A minibinder for the antitoxin HicB, variant by variant

The surface covered by this binder ran across several strands, their adjoining loops and a neighboring helix of HicB, an antitoxin from Propionibacteriales. It offered a mixture of aromatic, aliphatic, polar and charged side chains.

The target sequence was: MSKTMTVKAIRWRGGWELHIDDHHCTQSKTLDQAERQIRDYLYLDDPDTNYDDWTITVIPQIDSYAEAVDARRRTTEAAAAQKEAAAASRAAVRHLRAEGLTMAECATVLGVTRGRVAQLAHG

The 75-residue binder started as: GKLVKVPERQLRMKEIAVKHSRKSPEPYKQLSEVYDKAKAQEFPSEDAAEEQIAKVADEFNKLMGKQIEKLRAAQ

The predicted pose of the binder on its target:
Amino acid sequence: MSKTMTVKAIRWRGGWELHIDDHHCTQSKTLDQAERQIRDYLYLDDPDTNYDDWTITVIPQIDSYAEAVDARRRTTEAAAAQKEAAAASRAAVRHLRAEGLTMAECATVLGVTRGRVAQLAHG
Amino acid sequence: GKLVKVPERQLRMKEIAVKHSRKSPEPYKQLSEVYDKAKAQEFPSEDAAEEQIAKVADEFNKLMGKQIEKLRAAQ
């Protein structure tokens, strides 16, 4: 397991309070700047540690966070599933062609266009 | 109109940030001076008070950046 850290981000008029622990906090104007700000703060606090190797997870304390994380997870899973299906389709085209099926016949078996079969065979 | 001071929540957060790393005291000294000045001030609204604390936070980040450059240059 790589080195990890979780930081709570609390919104206020000036941006985001970044709470590392009870005795260490910093802040950034925007949430996308938070990770860099935390690394800079930690380096200033302990320059002998290489925090570039750390995974810093910033958790904004906002009502829609869980919903957003779930949406991100679903998107990641769908992309992985699509990648696996594409790999299976490429293998299927190779095997169908090895059995002597034409590109048009492969398209019929796979339920895709001939153009898609060409992409799968050559891409 | 009635004047207000920096909200107590904001003072606590800044106090925590000021008390911070013993290894790099110079940015915290400068921030402490600005924080003490802001703590003593009175403002026409809570929004004005928070705006001043936001400026303190920005100044702290700039001082942090300068100190980081100094440490990296010194090895």
């Amino acid at each position: 397991m790589s080195k990890t850290m979780t930081v709570k981000a609390i919104r206020w008029r000036g941006g985001w309070e970044l709470h590392i622990d009870d005795h260490h906090c910093t802040q950034s104007k925007t949430l996308d700047q938070a990770e860099r700000q935390i690394r800079d703060y930690l380096y200033l606090d302990d320059p002998d540690t290489n925090y570039d190797d750390w995974t810093i997870t910033v958790i904004p304390q906002i009502d829609s966070y869980a919903e957003a994380v779930d949406a991100r997870r679903r998107t990641t899973e769908a992309a992985a599933a699509q990648k696996e299906a594409a790999a299976a389709s490429r293998a299927a085209v190779r095997h169908l062609r090895a059995e002597g099926l034409t590109m048009a016949e492969c398209a019929t078996v796979l339920g895709v266009t001939r153009g898609r079969v060409a992409q799968l065979a050559h891409g | 109109g009635k004047l207000v001071k920096v909200p107590e929540r904001q003072l606590r957060m800044k106090e925590i940030a000021v008390k911070h790393s013993r290894k790099s005291p110079e940015p915290y000294k400068q921030l402490s001076e600005v924080y003490d000045k802001a703590k003593a001030q009175e403002f026409p609204s809570e929004d004005a008070a928070e705006e001043q604390i936001a400026k303190v936070a920005d100044e702290f980040n700039k001082l942090m950046g300068k100190q980081i450059e100094k440490l990296r240059a010194a090895q």

At the outset, the binder's first helix lay against target W12, E17, H23 and C25, while its third helix stretched from target R13, past Q27, to Y43 and L44. Every structure and verdict here was computed, and none was measured at the bench. Each variant was compared with the parent sequence, meaning the best design up to that point.

In terms of predicted binding, S24N made the binder superior to the parent sequence. This loop serine had made no lasting contact, whereas asparagine just brushed target L44, D45 and P47. The extra reach may have helped, though such light contact explained little. The swap was kept.

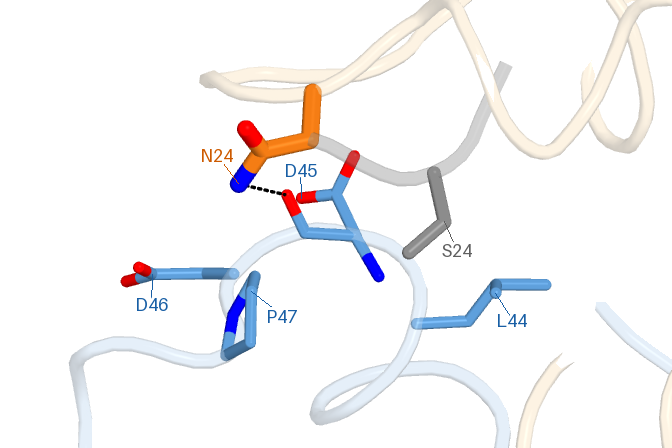
S24N near target L44, D45, D46 and P47, with the old binder overlaid on the new pose, the old side chain gray, the new one orange and target residues blue. Here and below, any dashes link polar atoms that lie close in one sampled model; the description keeps to bonds found in a majority of the models.

The A17Q swap enhanced predicted affinity. Alanine, in the first helix, had only grazed target C25 and Y41, while glutamine settled against both and against T26. The longer side chain probably filled space that a methyl group could not, and it was carried forward.

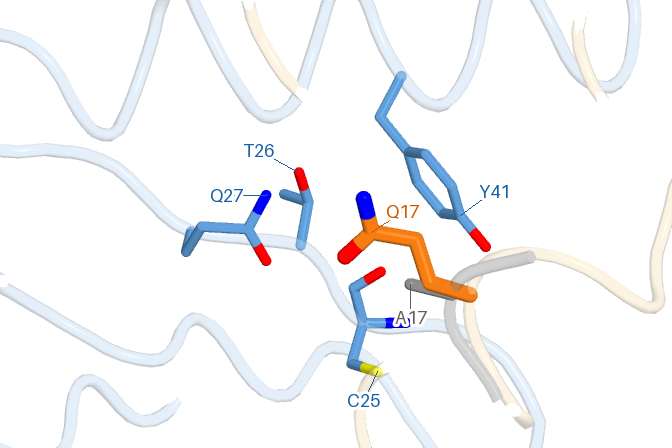
A17Q beside target C25, T26, Q27 and Y41.

With N61S in place, modelled binding fell. From the third helix, asparagine had hydrogen-bonded to the backbone and side chain of target Q27, and to Q37. Serine kept only the bond to Q37, presumably because a short hydroxyl could not span the same partners as an amide. The binder retained N61.

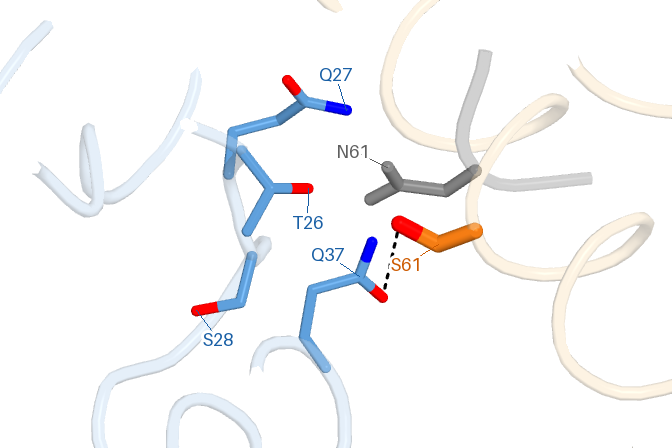
N61S with target T26, Q27, S28 and Q37.

For I68V, the computed binding verdict was favorable. This third-helix isoleucine had rested against target D40 and Y43, and valine, although smaller, touched L44 as well. Losing a carbon may have let the helices fit together more comfortably. Valine joined the parent sequence.

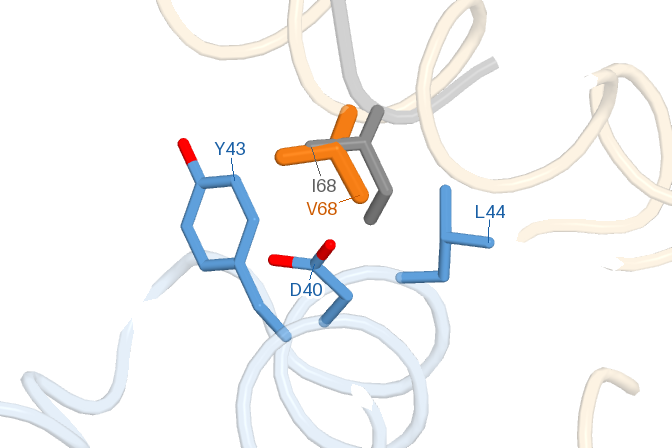
I68V facing target D40, Y43 and L44.

I53A was predicted to make a better binder than the parent sequence. Both side chains met target W12 from the third helix. Elsewhere, binder M13 traded target T26 for H19, and binder K23 gained a salt bridge to target D45, among other shifts. Less bulk beside the tryptophan perhaps allowed the interface to resettle. Alanine stayed.

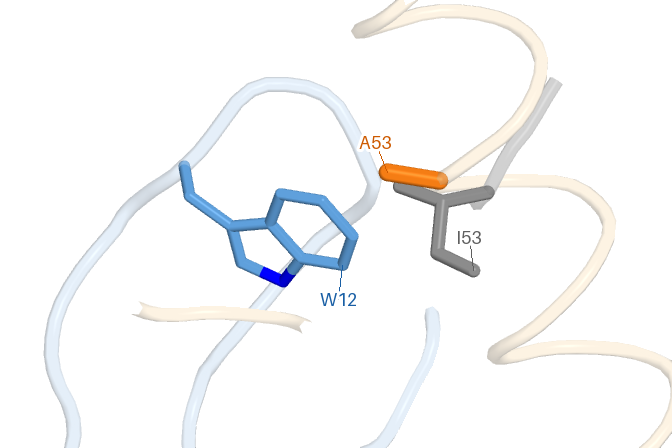
I53A next to target W12.

The Q10E+Q17S+D47Q combination sharply reduced predicted affinity. Binder position 10 still touched target W12 but lost its hydrogen bond to E17, and now placed an acid near that acid. Serine 17 bonded to the backbone of target C25 but gave up the bond to Q27, and position 47 lost its salt bridge to target R13. Any of these could have contributed, and all were dropped.

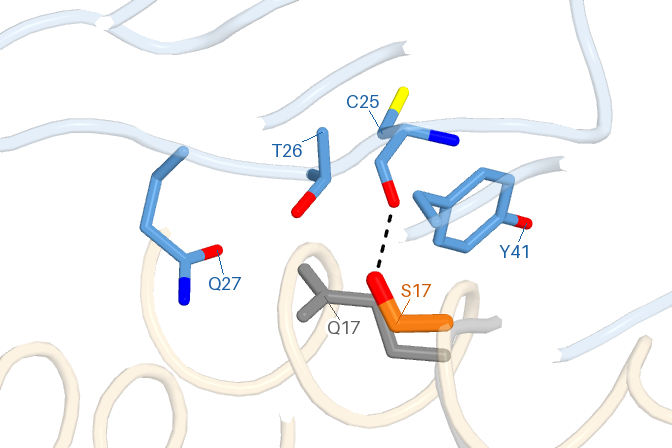
Q17S among target C25, T26, Q27 and Y41.

With N24T+E51R+R72K in place, computed binding stayed level. Threonine leaned on target L44 where asparagine had bonded to its backbone. Arginine 51 brought a like charge near target R13, and lysine 72 kept contact with target Y43 but lost the salt bridge to D40. These apparent costs did not account for the even result. The parent sequence stood.

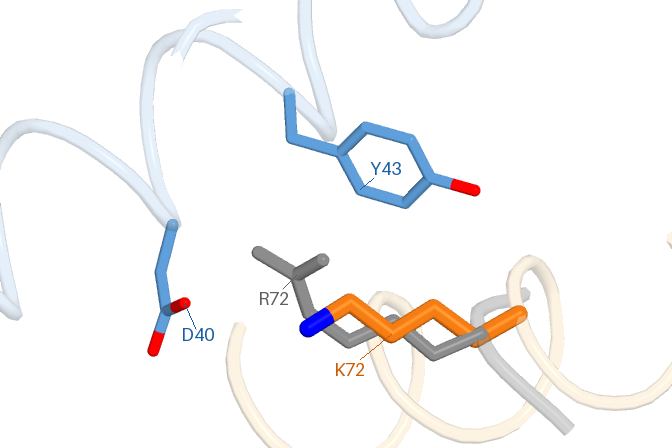
R72K alongside target D40 and Y43.

Turning to N24Q+P27L+D47Y, the predicted verdict on binding was favorable. Glutamine 24 preserved the backbone hydrogen bond to target L44 and also nestled against that residue, as did leucine 27 in the second helix, where proline had scarcely reached it. Tyrosine 47 replaced a salt bridge to target R13 with a hydrogen bond and close packing, while binder E50 and E51 formed salt bridges to that arginine. Fuller coverage of either patch could have helped, so no single swap earned the credit. All three went forward.

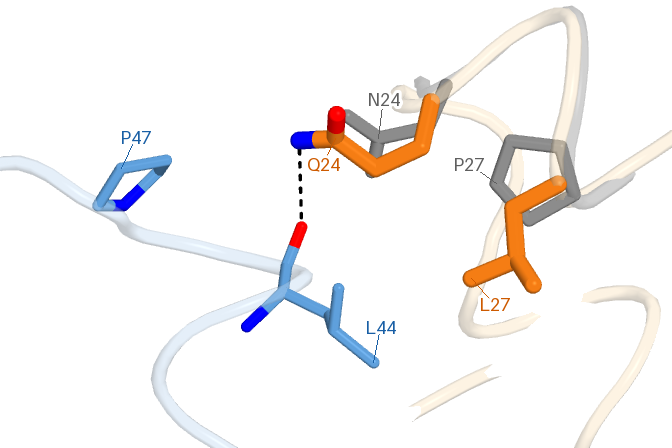
N24Q and P27L around target L44 and P47.

As modelled, Q10R left binding on par with the parent sequence. Arginine stayed against target W12 and turned the hydrogen bond with E17 into a salt bridge. Losses elsewhere, including the packing of binder R9 against that same glutamate, may have offset the attraction. Glutamine remained.

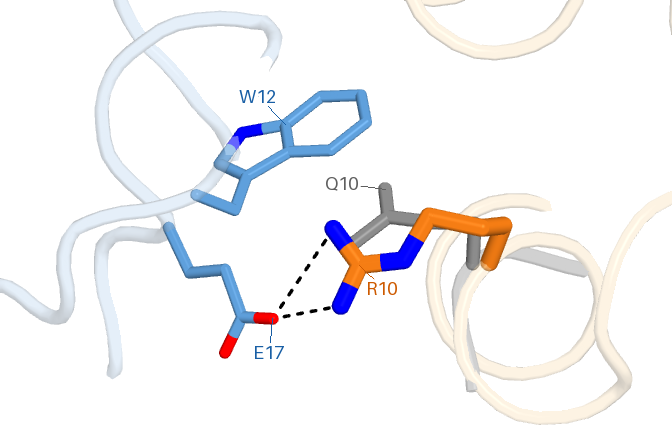
Q10R with target W12 and E17.

The I16Q+R72N+Q75V swaps were neutral for predicted affinity. Glutamine 16 maintained contact with target H23 and C25 and added a hydrogen bond to the D22 backbone. Asparagine 72 exchanged a salt bridge with target D52 for a hydrogen bond to Y43, while valine at the binder's tip lost glutamine's bond to that tyrosine. Gains and losses possibly cancelled, and none was adopted.

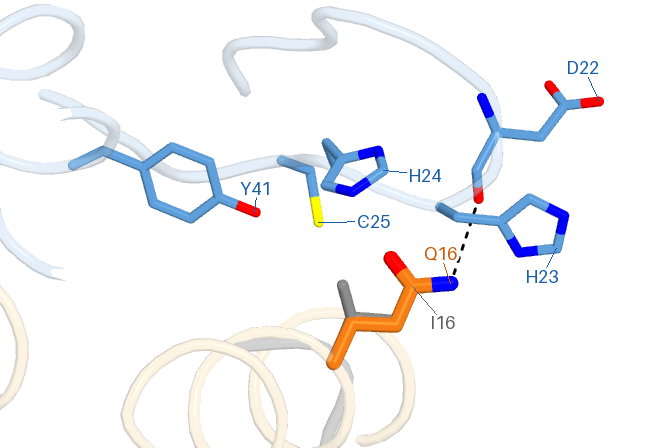
I16Q near target D22, H23, H24, C25 and Y41.

With I16W in place, expected binding held steady. Isoleucine had touched target H23 and C25, whereas tryptophan touched only H23. This first-helix position seemed to tolerate a large ring without profiting from it, and the parent sequence was unchanged.

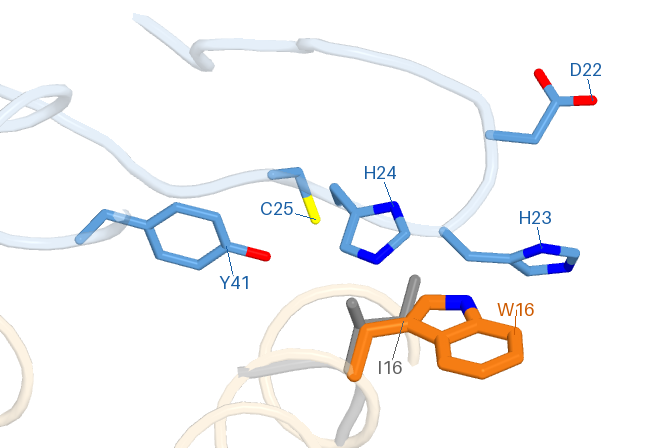
I16W beside target D22, H23, H24, C25 and Y41.

For Q10I+K14L+M64R, the modelled binding verdict was unfavorable. The nonpolar replacements at binder positions 10 and 14 removed hydrogen bonds to target E17 and Q27, respectively. Arginine 64 kept methionine's contact with target L44, reached D40 and bonded to T26 and Q37, but binder N61 lost its bond to the target Q27 backbone. The new bonds may have been poor compensation for the old, though the swaps could not be judged separately. The set was discarded.

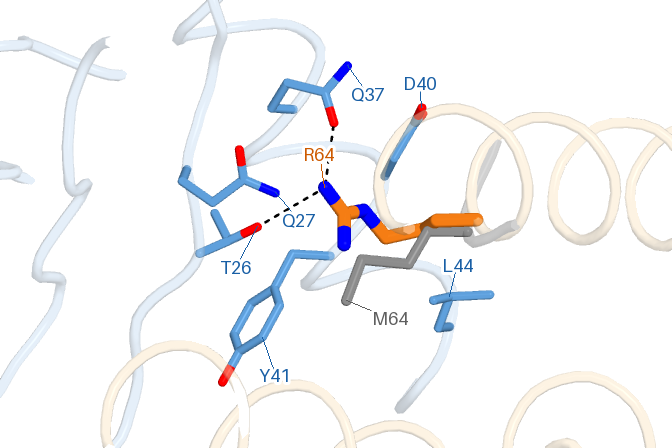
M64R among target T26, Q27, Q37, D40, Y41 and L44.

In predicted binding, R9A put the binder on a level with the parent sequence. This first-helix arginine had lain against target E17 and formed a salt bridge with it, while alanine made no persistent contact. The ion pair was perhaps worth little, as often happens when water competes for the charges. The swap was not taken up.

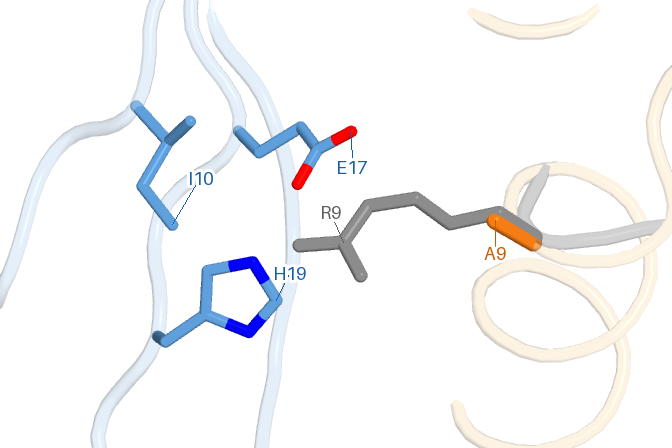
R9A opposite target I10, E17 and H19.

The M13F+E50Y+R72K combination had no clear effect on computed affinity. Phenylalanine covered target E17, H19 and C25, as methionine had, and added T26. Tyrosine 50 gave up the salt bridge to target R13 to lie against it and W12, while lysine 72 held target Y43 but lost D52. Added packing may have balanced the lost charge pairs. The parent sequence stood.

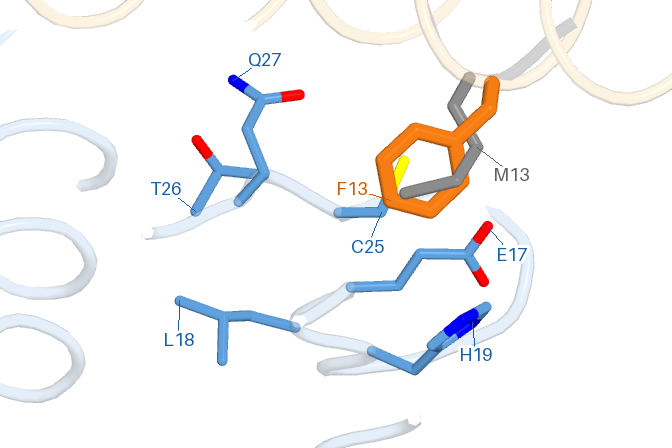
M13F over target E17, L18, H19, C25, T26 and Q27.

With E51D in place, predicted binding stayed about the same. The shorter acid still formed a salt bridge from the third helix to target R13, suggesting that exact length mattered little. Glutamate was retained.

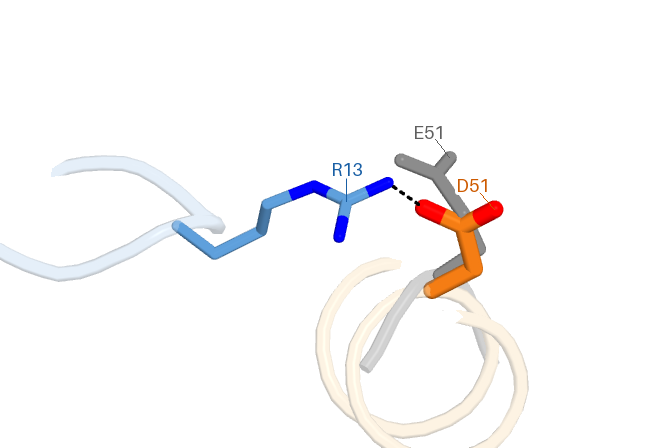
E51D next to target R13.

Looking at K14H, the computed verdict on binding was neutral. Lysine had hydrogen-bonded to target Q27 from the first helix, and histidine found no regular partner. That bond appeared dispensable on its own, and the swap was not carried forward.

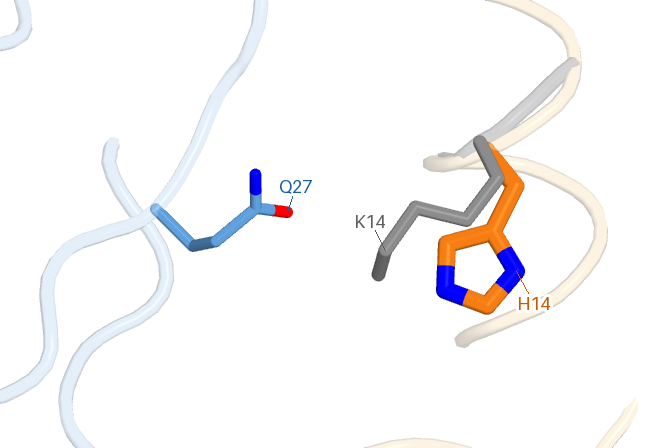
K14H near target Q27.

The best design overall therefore came from the N24Q+P27L+D47Y variant. It differed from the start by A17Q+S24Q+P27L+D47Y+I53A+I68V and was predicted to bind far better, with a confidently modelled interface.

Its sequence was: GKLVKVPERQLRMKEIQVKHSRKQPELYKQLSEVYDKAKAQEFPSEYAAEEQAAKVADEFNKLMGKQVEKLRAAQ

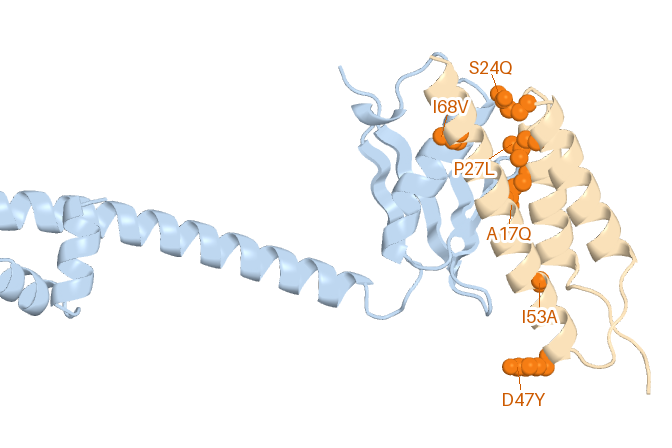
The whole final complex, with the target pale blue, the binder pale orange and side chains that differ from the start as orange spheres.

So what did this target want from a binder? At the center, the predictions favored amides with enough reach: glutamine at binder position 17 along target C25 to Q27, and asparagine at 61 bridging target Q27 and Q37. On either side they favored compact nonpolar residues over isoleucine, with alanine at 53 against target W12 and valine at 68 against target D40, Y43 and L44. Each of these preferences rested on a single swap.

Toward the edges, the predictions preferred asparagine to serine at binder position 24. They then favored, as a group, glutamine there and leucine at 27 around target L44, together with tyrosine at 47 against target R13. Binder positions 9, 10, 14, 16 and 51 each accepted an individual swap with little change, so a visible contact was not necessarily an important one.

The clearest thing to avoid was shortening binder N61 to serine. The predictions also disfavored both combinations that removed position 10's polar link to target E17 while disturbing hydrogen bonds to target Q27, even when new contacts formed elsewhere.